# Substitutions in a nanobody against a SnoaL-like domain-containing protein

The target is a SnoaL-like domain-containing protein.

Target sequence: MTPKEILCQWVDAFNNADVETISELYDDNAINHQVANEPVIGKEAIKKMFEQDFSFPEMVCIVENIFEDGQWAILEWRAPLGLRGCGFFQIVNNKIIFQRGYWDKLSFLKQHNLPIE

Starting nanobody binder, numbered sequentially along the chain: EVQLVESGGGLVQPGGSLRLSCAASGFTISDDVMSWVRQAPGKGLEWIGRIVKPGKVIYNPSLKSLVTISRDNSKNTLYLQMNSLRAEDTATYYCARLGYEDGRSDDIWGQGTTVTVSS

This is the structural model for those sequences.
Amino acid sequence: MTPKEILCQWVDAFNNADVETISELYDDNAINHQVANEPVIGKEAIKKMFEQDFSFPEMVCIVENIFEDGQWAILEWRAPLGLRGCGFFQIVNNKIIFQRGYWDKLSFLKQHNLPIE
Amino acid sequence: EVQLVESGGGLVQPGGSLRLSCAASGFTISDDVMSWVRQAPGKGLEWIGRIVKPGKVIYNPSLKSLVTISRDNSKNTLYLQMNSLRAEDTATYYCARLGYEDGRSDDIWGQGTTVTVSS
Repeated sequence: MTPKEILCQWVDAFNNADVETISELYDDNAINHQVANEPVIGKEAIKKMFEQDFSFPEMVCIVENIFEDGQWAILEWRAPLGLRGCGFFQIVNNKIIFQRGYWDKLSFLKQHNLPIE
Repeated sequence: EVQLVESGGGLVQPGGSLRLSCAASGFTISDDVMSWVRQAPGKGLEWIGRIVKPGKVIYNPSLKSLVTISRDNSKNTLYLQMNSLRAEDTATYYCARLGYEDGRSDDIWGQGTTVTVSS
């Protein structure tokens, strides 16, 4: 499967809040680093993060663009409330081994009326 | 043509209950992810809940005890039951399909139905 095909499966599982399917896309030692937060290391920790994220009905990934370069797929996304971001997914042996996400934490906090930390 | 039509809105007394309907045409609701979303006057969108495959519902935690989302596949219709209504529940209520197909999002929204909670 191409990195883009894996990313499309990731988006579908994300929007179905399918914790089991999305977590199985990750390598056991994968790193998911949303740069606004500390890295999440390992498939089990990543799964727990999705269990928490998927408890919110507005946690929806709206695809703007998907790009592909070598082992990498790049997602430009939008959230329903208007937040935008991008994610870089490195795919090896049909598993995500590394993911880095960029989105504006200040905009997120303002949209959700949360205190700045 | 793909279409969503909400109905069942109107004026209701505080403490009352109301069931909203969302009739789908041009696609089968059991195959898709569907949401109920509301917008109070002068406010932004608020997700009430999302029903995902095969029928699990993710509710807004602040509304979970007051609302129930269900669907009737034989009528191709999504429902929102609301109980113990208060003035702050006054809003336009939308149903939506936030789809993803062929590497692109494919969003369908209804026109909305208005609920007014007033004595």

All structures and outcomes here come from computation, not from experiment.

## Trial 1

Problem: In the binder, Ile58 of CDR2 rests against target Ser55, Phe56 and Pro57, while Tyr100 of CDR3 meets target Cys8, Val11, Val63 and Ile66. Does I58V/Y100W undermine binding?

Solution: No, predicted binding keeps pace. Val58 retains the same partners, while Trp100 only grazes target Asp12 and Asn15. New hydrogen bonds from binder Arg50 and Lys56 to the target backbone may offset the lost packing. The starting sequence remains the working design.

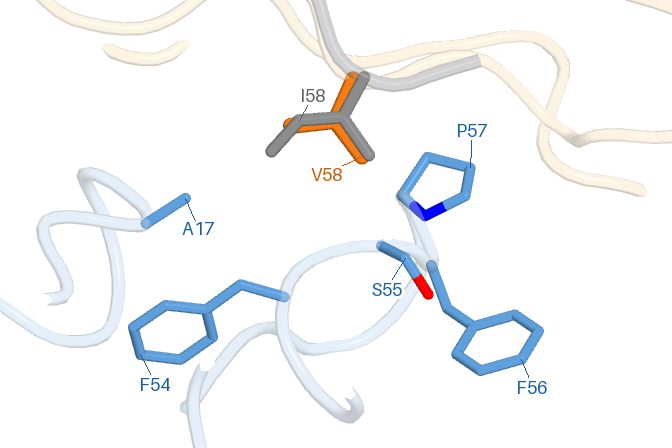
I58V beside target Ser55, Phe56 and Pro57, with the old side chain gray, the new one orange and target residues blue. In every panel, a dashed line is a polar contact in that particular model; the text goes by what most predictions agree on, which may be fewer bonds.

## Trial 2

Problem: Binder Ile58 lies on the target's Ser55–Pro57 stretch, and Tyr100 on the target patch around Val11 and Val63. What's the verdict on I58Y/Y100M?

Solution: Unfavourable, with far weaker predicted binding. The variant has no reliable placement on the target and is dropped. Tyrosine may be too bulky at position 58, but its effect cannot be separated from the methionine's.

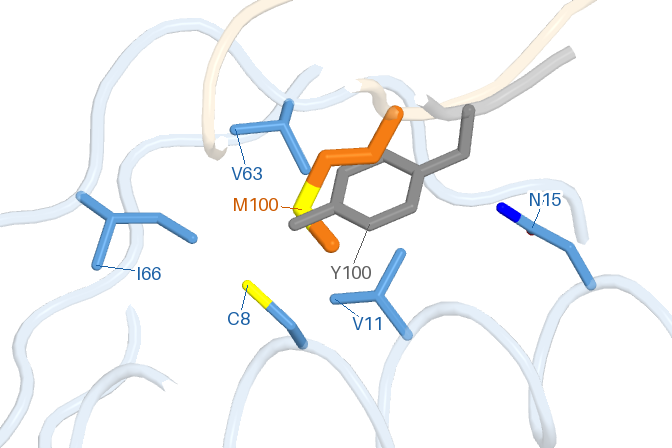
Y100M with target Cys8, Val11, Asn15, Val63 and Ile66.

## Trial 3

Problem: In the binder's CDR1, Asp32 has no lasting contact and Val33 touches target Asn16. In CDR3, Asp107 brushes target Ile62. Does D32Y/V33S/D107F reduce the binder's hold?

Solution: No, the predicted hold becomes firmer, and all three substitutions enter the working design. Phe107 settles against target Ile62 and Pro80, Ser33 grazes target Asn15, and Tyr32 finds no partner. Binder Arg50 and Leu98 also engage target Asn15, and Leu45 reaches target Leu81. An aromatic ring probably suits the nonpolar surface facing position 107 better than a carboxylate, though that substitution is not tested alone.

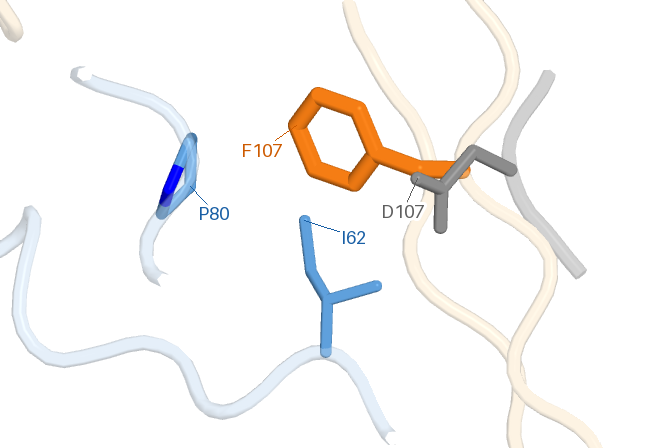
D107F with target Ile62 and Pro80.

## Trial 4

Problem: Binder Arg50, in CDR2, hydrogen-bonds to the target backbone at Asn15, Pro57 and Met59. Ser105, in CDR3, bonds to the backbone of target Val63. Does R50H/S105I send binding up, down or leave it flat?

Solution: Down, sharply, in the prediction. No dependable bound structure emerges, and the pair is discarded. Histidine lacks arginine's reach and isoleucine lacks serine's hydroxyl, so either could break links to the target backbone.

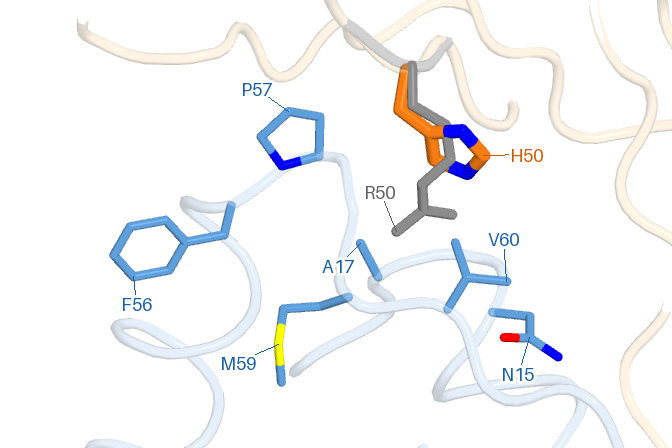
R50H, with the variant laid onto the earlier design's pose, near target Asn15, Pro57 and Met59.

## Trial 5

Problem: Binder Val57 sits in CDR2 without a stable target contact. Suppose V57I is introduced. What happens to binding?

Solution: Little change is predicted, and Val57 stays. Isoleucine also makes no lasting contact, so its extra carbon probably has no target surface to cover.

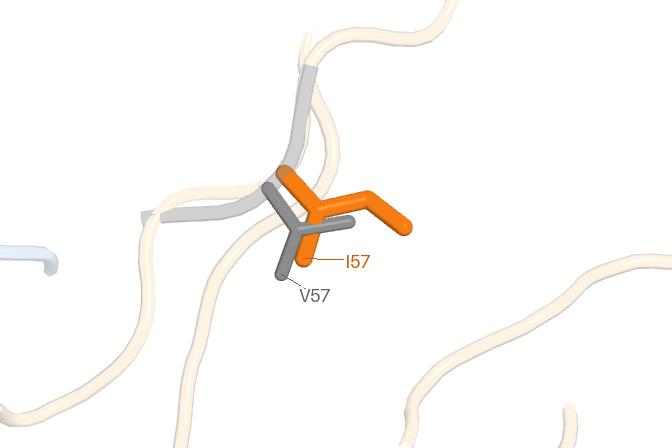
V57I, with no target residue close enough to draw.

## Trial 6

Problem: Binder Val52, in CDR2, touches target Asn16, and Tyr100 meets target Cys8, Val11 and Val63. Binder Ser105 lies along target Ile62 and Val63, bonding to the latter's backbone. Does V52N/Y100W/S105Q undermine what the working design does well?

Solution: Yes, it undermines predicted binding and is set aside. Asn52 adds a hydrogen bond to the backbone of target Asn16, Gln105 preserves serine's contacts, and Trp100 keeps only target Val63. Lost packing, or the cost of stripping water from two amides, may outweigh the added bond.

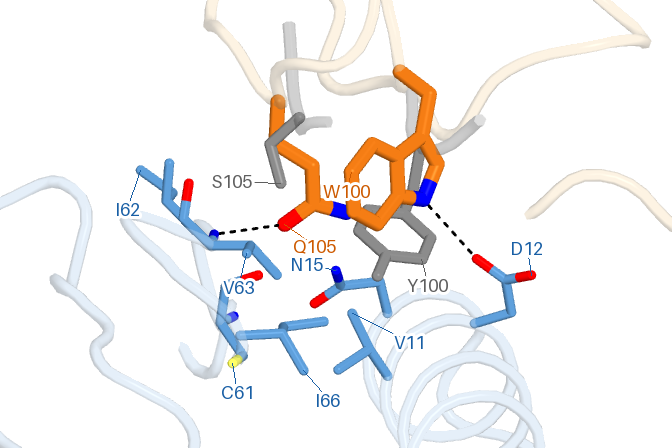
Y100W/S105Q with target Val11, Ile62 and Val63.

## Trial 7

Problem: Binder Pro54, in CDR2, has no regular partner on the target. What's the verdict on P54K?

Solution: Favourable: predicted binding improves, and Lys54 joins the working design. The lysine makes no steady contact here. Binder Phe107 gains target Val60, while binder Leu45 and Ser105 lose some packing, so contacts do not clearly explain the gain. Positive charge may suit this acidic target, or removing proline may relax the loop.

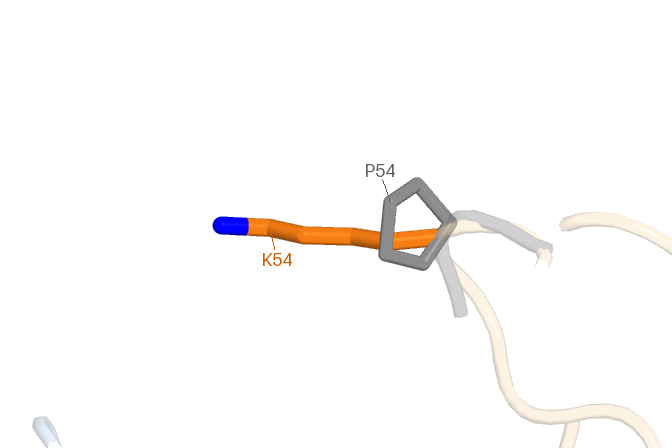
P54K, with no target residue within drawing range.

## Trial 8

Problem: Binder Tyr59, in CDR2, skims target Ser55 and Pro57. In CDR3, Leu98 touches target Asn15 and Val60, and Arg104 forms a salt bridge with target Glu64 and bonds to its backbone. Does Y59F/L98I/R104T loosen the hold?

Solution: Yes, the modelled hold is reduced, and the working design stands. Phe59 and Ile98 keep their predecessors' contacts, but Thr104 loses target Glu64, and binder Phe107 slips off target Val60. A short, neutral threonine cannot form the salt bridge, making it the likeliest cause among the three.

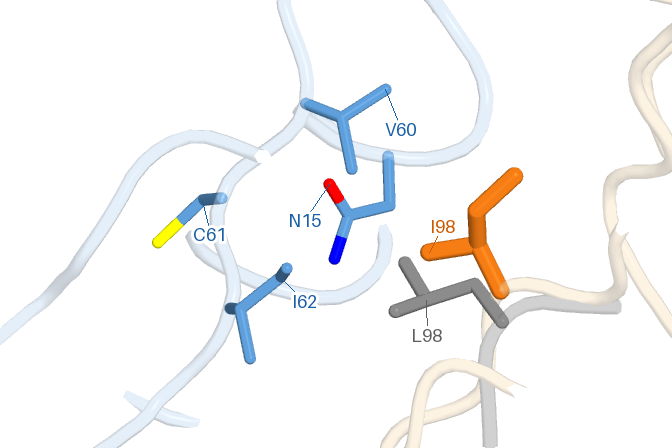
L98I with target Asn15, Val60, Cys61 and Ile62.

## Trial 9

Problem: Besides bonding to the target backbone, binder Arg50 lies against target Pro57 and Val60. Up, down or flat: how does R50E affect binding?

Solution: Down, by a large predicted margin, so Arg50 stays. This substitution alone leaves no trustworthy bound arrangement. Arginine can donate hydrogen bonds to several backbone carbonyls at once, whereas glutamate cannot and would probably repel those oxygens.

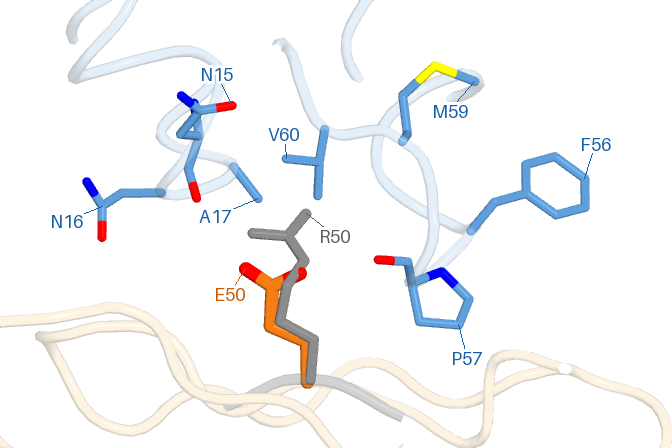
R50E, with the variant overlaid on the earlier design's pose, near target Asn15, Pro57, Met59 and Val60.

## Trial 10

Problem: Binder Ile58 covers target Ser55 through Pro57, Tyr100 now only brushes target Cys8 and Val63, and Arg104 pairs with target Glu64. Suppose I58A/Y100W/R104K is introduced. What follows?

Solution: Binding is expected to weaken, and nothing is kept. Trp100 spreads over target Cys8, Val11, Asp12 and Val63, but Ala58 loses target Phe56, Lys104 loses target Glu64, and binder Arg50 rearranges its bonds. These losses probably outweigh the new packing. Positive charge alone seems insufficient to preserve the contacts at position 104.

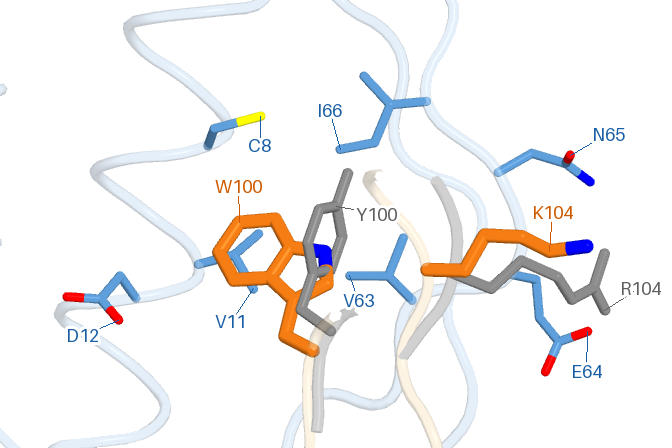
Y100W/R104K with target Cys8, Val11, Asp12, Val63 and Glu64.

## Trial 11

Problem: In the binder's CDR2, Arg50 bonds to the target backbone, Lys56 grazes target Ala17, and Tyr59 skims target Ser55 and Pro57. Does R50S/K56V/Y59V undermine the working design?

Solution: Yes, predicted binding falls severely, and the variant is rejected. It finds no convincing position on the target. Serine is probably too short to replace arginine, in keeping with the earlier losses at position 50, although the other substitutions may contribute.

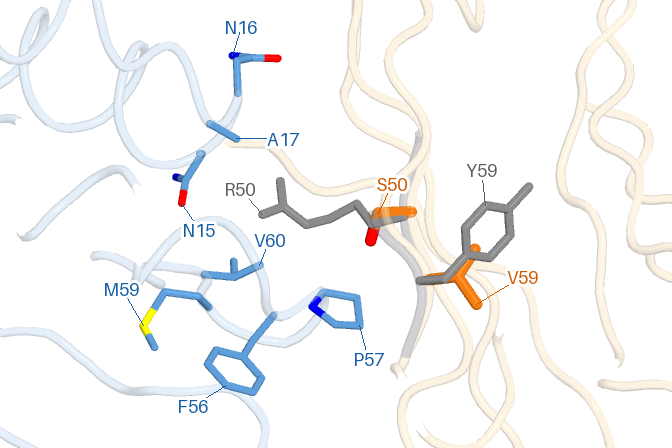
R50S/Y59V, with the variant placed on the earlier design's pose, near target Asn15, Pro57 and Met59.

## Trial 12

Problem: In the binder's CDR3, Tyr100 lightly touches target Cys8 and Val63, Arg104 holds target Glu64, and Phe107 covers target Val60, Ile62 and Pro80. What's the verdict on Y100T/R104N/F107H?

Solution: Unfavourable, with weaker computed binding, so the working design is unchanged. Thr100 and Asn104 have no stable partners, and His107 keeps only target Ile62. Binder Ser105 loses its bond to target Val63, while binder Glu101 approaches the like-charged target Asp12. Poorer nonpolar coverage and poorer charge pairing may both matter.

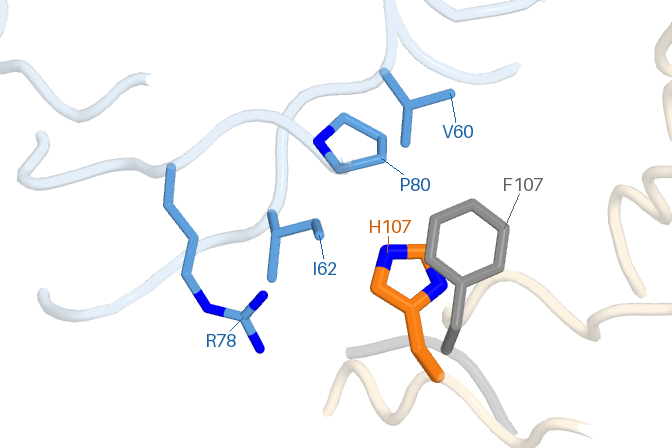
F107H with target Val60, Ile62, Arg78 and Pro80.

## Trial 13

Problem: Neither Asp31 in the binder's CDR1 nor Glu101 in its CDR3 consistently touches the target. Does D31K/E101K reduce the hold?

Solution: No, the hold is predicted to become firmer, and both lysines are carried forward. Neither makes a steady contact, and binder Leu98 loses target Asn15, so contacts do not explain the result. Exchanging two acids for bases plausibly improves longer-range attraction to the negatively charged target.

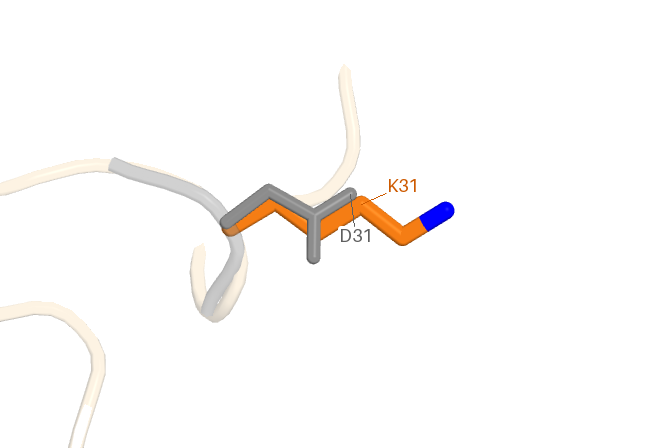
D31K, with no target residue near enough to show.

## Trial 14

Problem: Binder Ile58 still rests on target Ser55, Phe56 and Pro57. Up, down or flat: where does I58A alone take binding?

Solution: Down, with a large predicted loss, so Ile58 stays. Alanine no longer reaches target Phe56. Binder Arg50 trades its bonds to the target backbone at Asn15 and Pro57 for one at Phe54, and loses target Val60. The same shift appears in trial 10, suggesting that bulk at position 58 both covers the target loop and helps position the arginine.

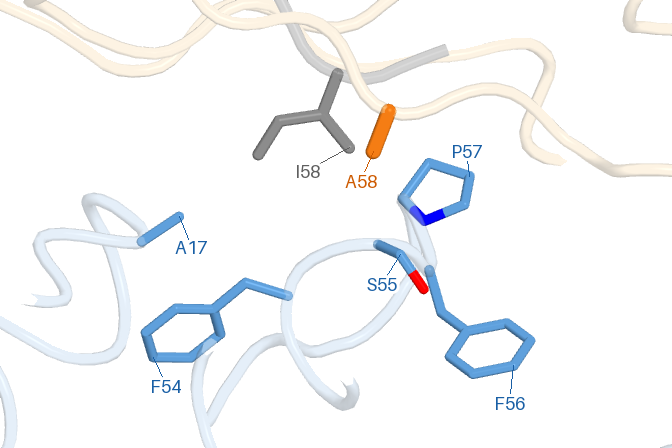
I58A with target Phe54, Ser55, Phe56 and Pro57.

## Trial 15

Problem: In the binder's CDR3, Arg104 now hydrogen-bonds to target Asn65 and the backbone of target Glu64, while Asp106 forms a salt bridge with target Arg78. Suppose R104K/D106P is introduced. What happens?

Solution: Binding is predicted to weaken greatly, and the pair is dropped. Neither new residue engages the target. The bond between the backbones of binder Ser105 and target Val63 disappears, as does the contact of binder Phe107 with target Val60. Beyond the lost polar contacts, proline may distort the loop, though the two substitutions cannot be disentangled.

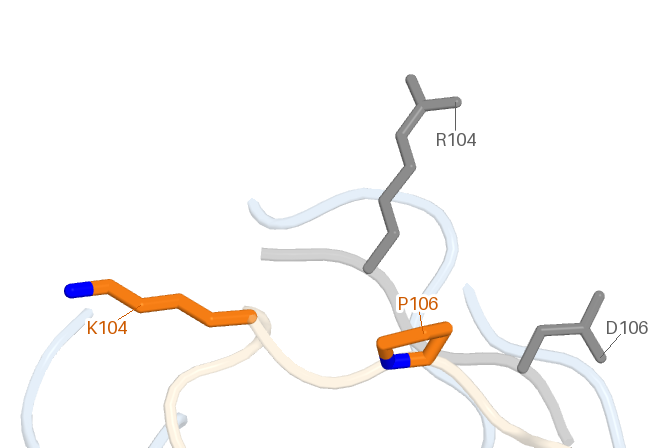
R104K/D106P, with the old binder laid onto the new pose and no target residue close enough to draw.

## Trial 16

Problem: Binder Val57 has no lasting target contact, while its neighbour Ile58 meets target Ser55 through Pro57. Does V57T/I58V undermine the working design?

Solution: Yes, modelled binding is far weaker, and neither substitution is kept. Contacts explain little: Thr57 has no partner, and Val58 keeps isoleucine's. Binder Arg104 loses packing against target Glu64, but binder Lys56 and Tyr100 gain contacts. Since I58V is tolerated alongside Y100W in trial 1, the polar threonine or the changed background may be responsible.

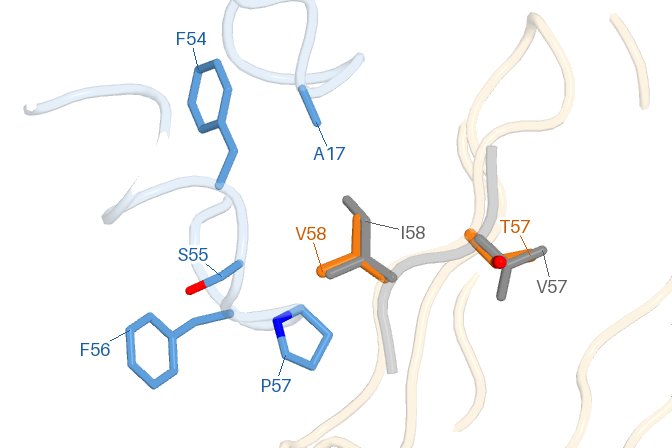
V57T/I58V with target Ala17, Ser55, Phe56 and Pro57.

## Trial 17

Problem: In the working design, neither Lys31 nor Tyr100 steadily contacts the target. What's the verdict on K31D/Y100W?

Solution: Unfavourable, with weaker predicted binding, so both are discarded. Trp100 lies against target Cys8, Val11, Asp12 and Val63, and some packing is gained elsewhere. However, binder Ser105 loses its backbone-to-backbone bond with target Val63, and binder Asp106 its salt bridge with target Arg78. The larger ring may displace CDR3, and the restored acid may reduce attraction to the target.

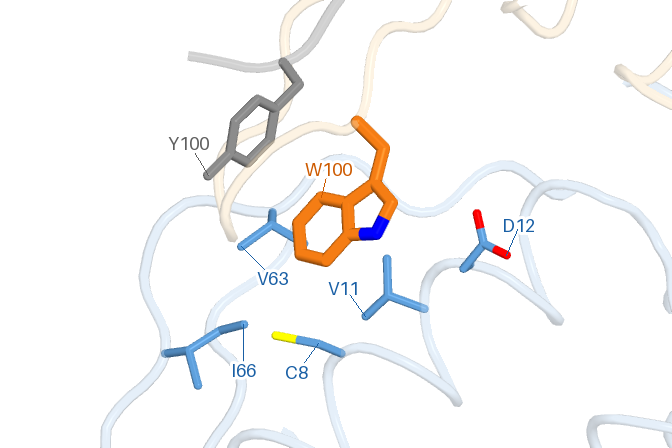
Y100W with target Cys8, Val11, Asp12, Val63 and Ile66.

## The final design

The best design is the working design from trial 13, carrying D31K/D32Y/V33S/P54K/E101K/D107F. It is predicted to bind far better than the start, with a confidently modelled interface. In that model, binder Lys53 and Lys54 form salt bridges with target Asp12 and Asp18, respectively.

Final sequence: EVQLVESGGGLVQPGGSLRLSCAASGFTISKYSMSWVRQAPGKGLEWIGRIVKKGKVIYNPSLKSLVTISRDNSKNTLYLQMNSLRAEDTATYYCARLGYKDGRSDFIWGQGTTVTVSS

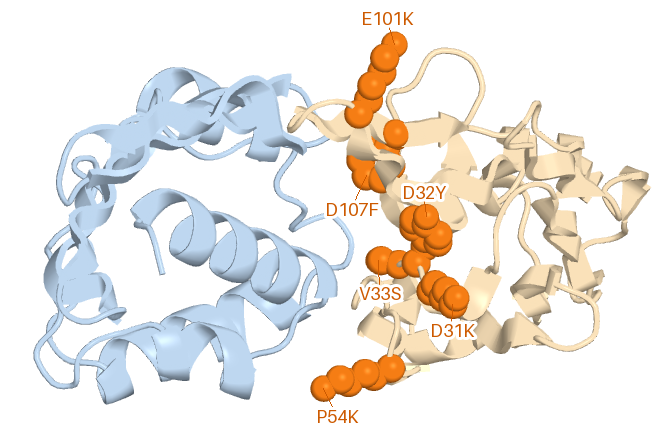
The whole final complex, with the target pale blue, the binder pale orange and side chains that differ from the start as orange spheres.

## What does this target want from a binder?

In CDR2, the predictions favor arginine at position 50 to bond with the target backbone, and isoleucine at 58 to cover target Ser55 through Pro57. Single substitutions support both choices. The binder's framework residues Trp47 and Pro61 pack around the same target loop.

In CDR3, the evidence comes from combined substitutions. It favors Arg104 beside target Glu64 and Asn65, Ser105 bonded to target Val63, Asp106 opposite target Arg78, and a nonpolar ring at 107 over target Val60, Ile62 and Pro80. Around the interface, the predictions favor lysine at binder position 54, and at 31 and 101 together.

They argue against replacing binder Arg50, shrinking Ile58 to alanine, treating lysine as equivalent to Arg104, or putting proline at 106. Tryptophan at 100 appears in no improved variant, which suggests that extra packing there is not worth disturbing the hydrogen bonds and charge pairs already in place.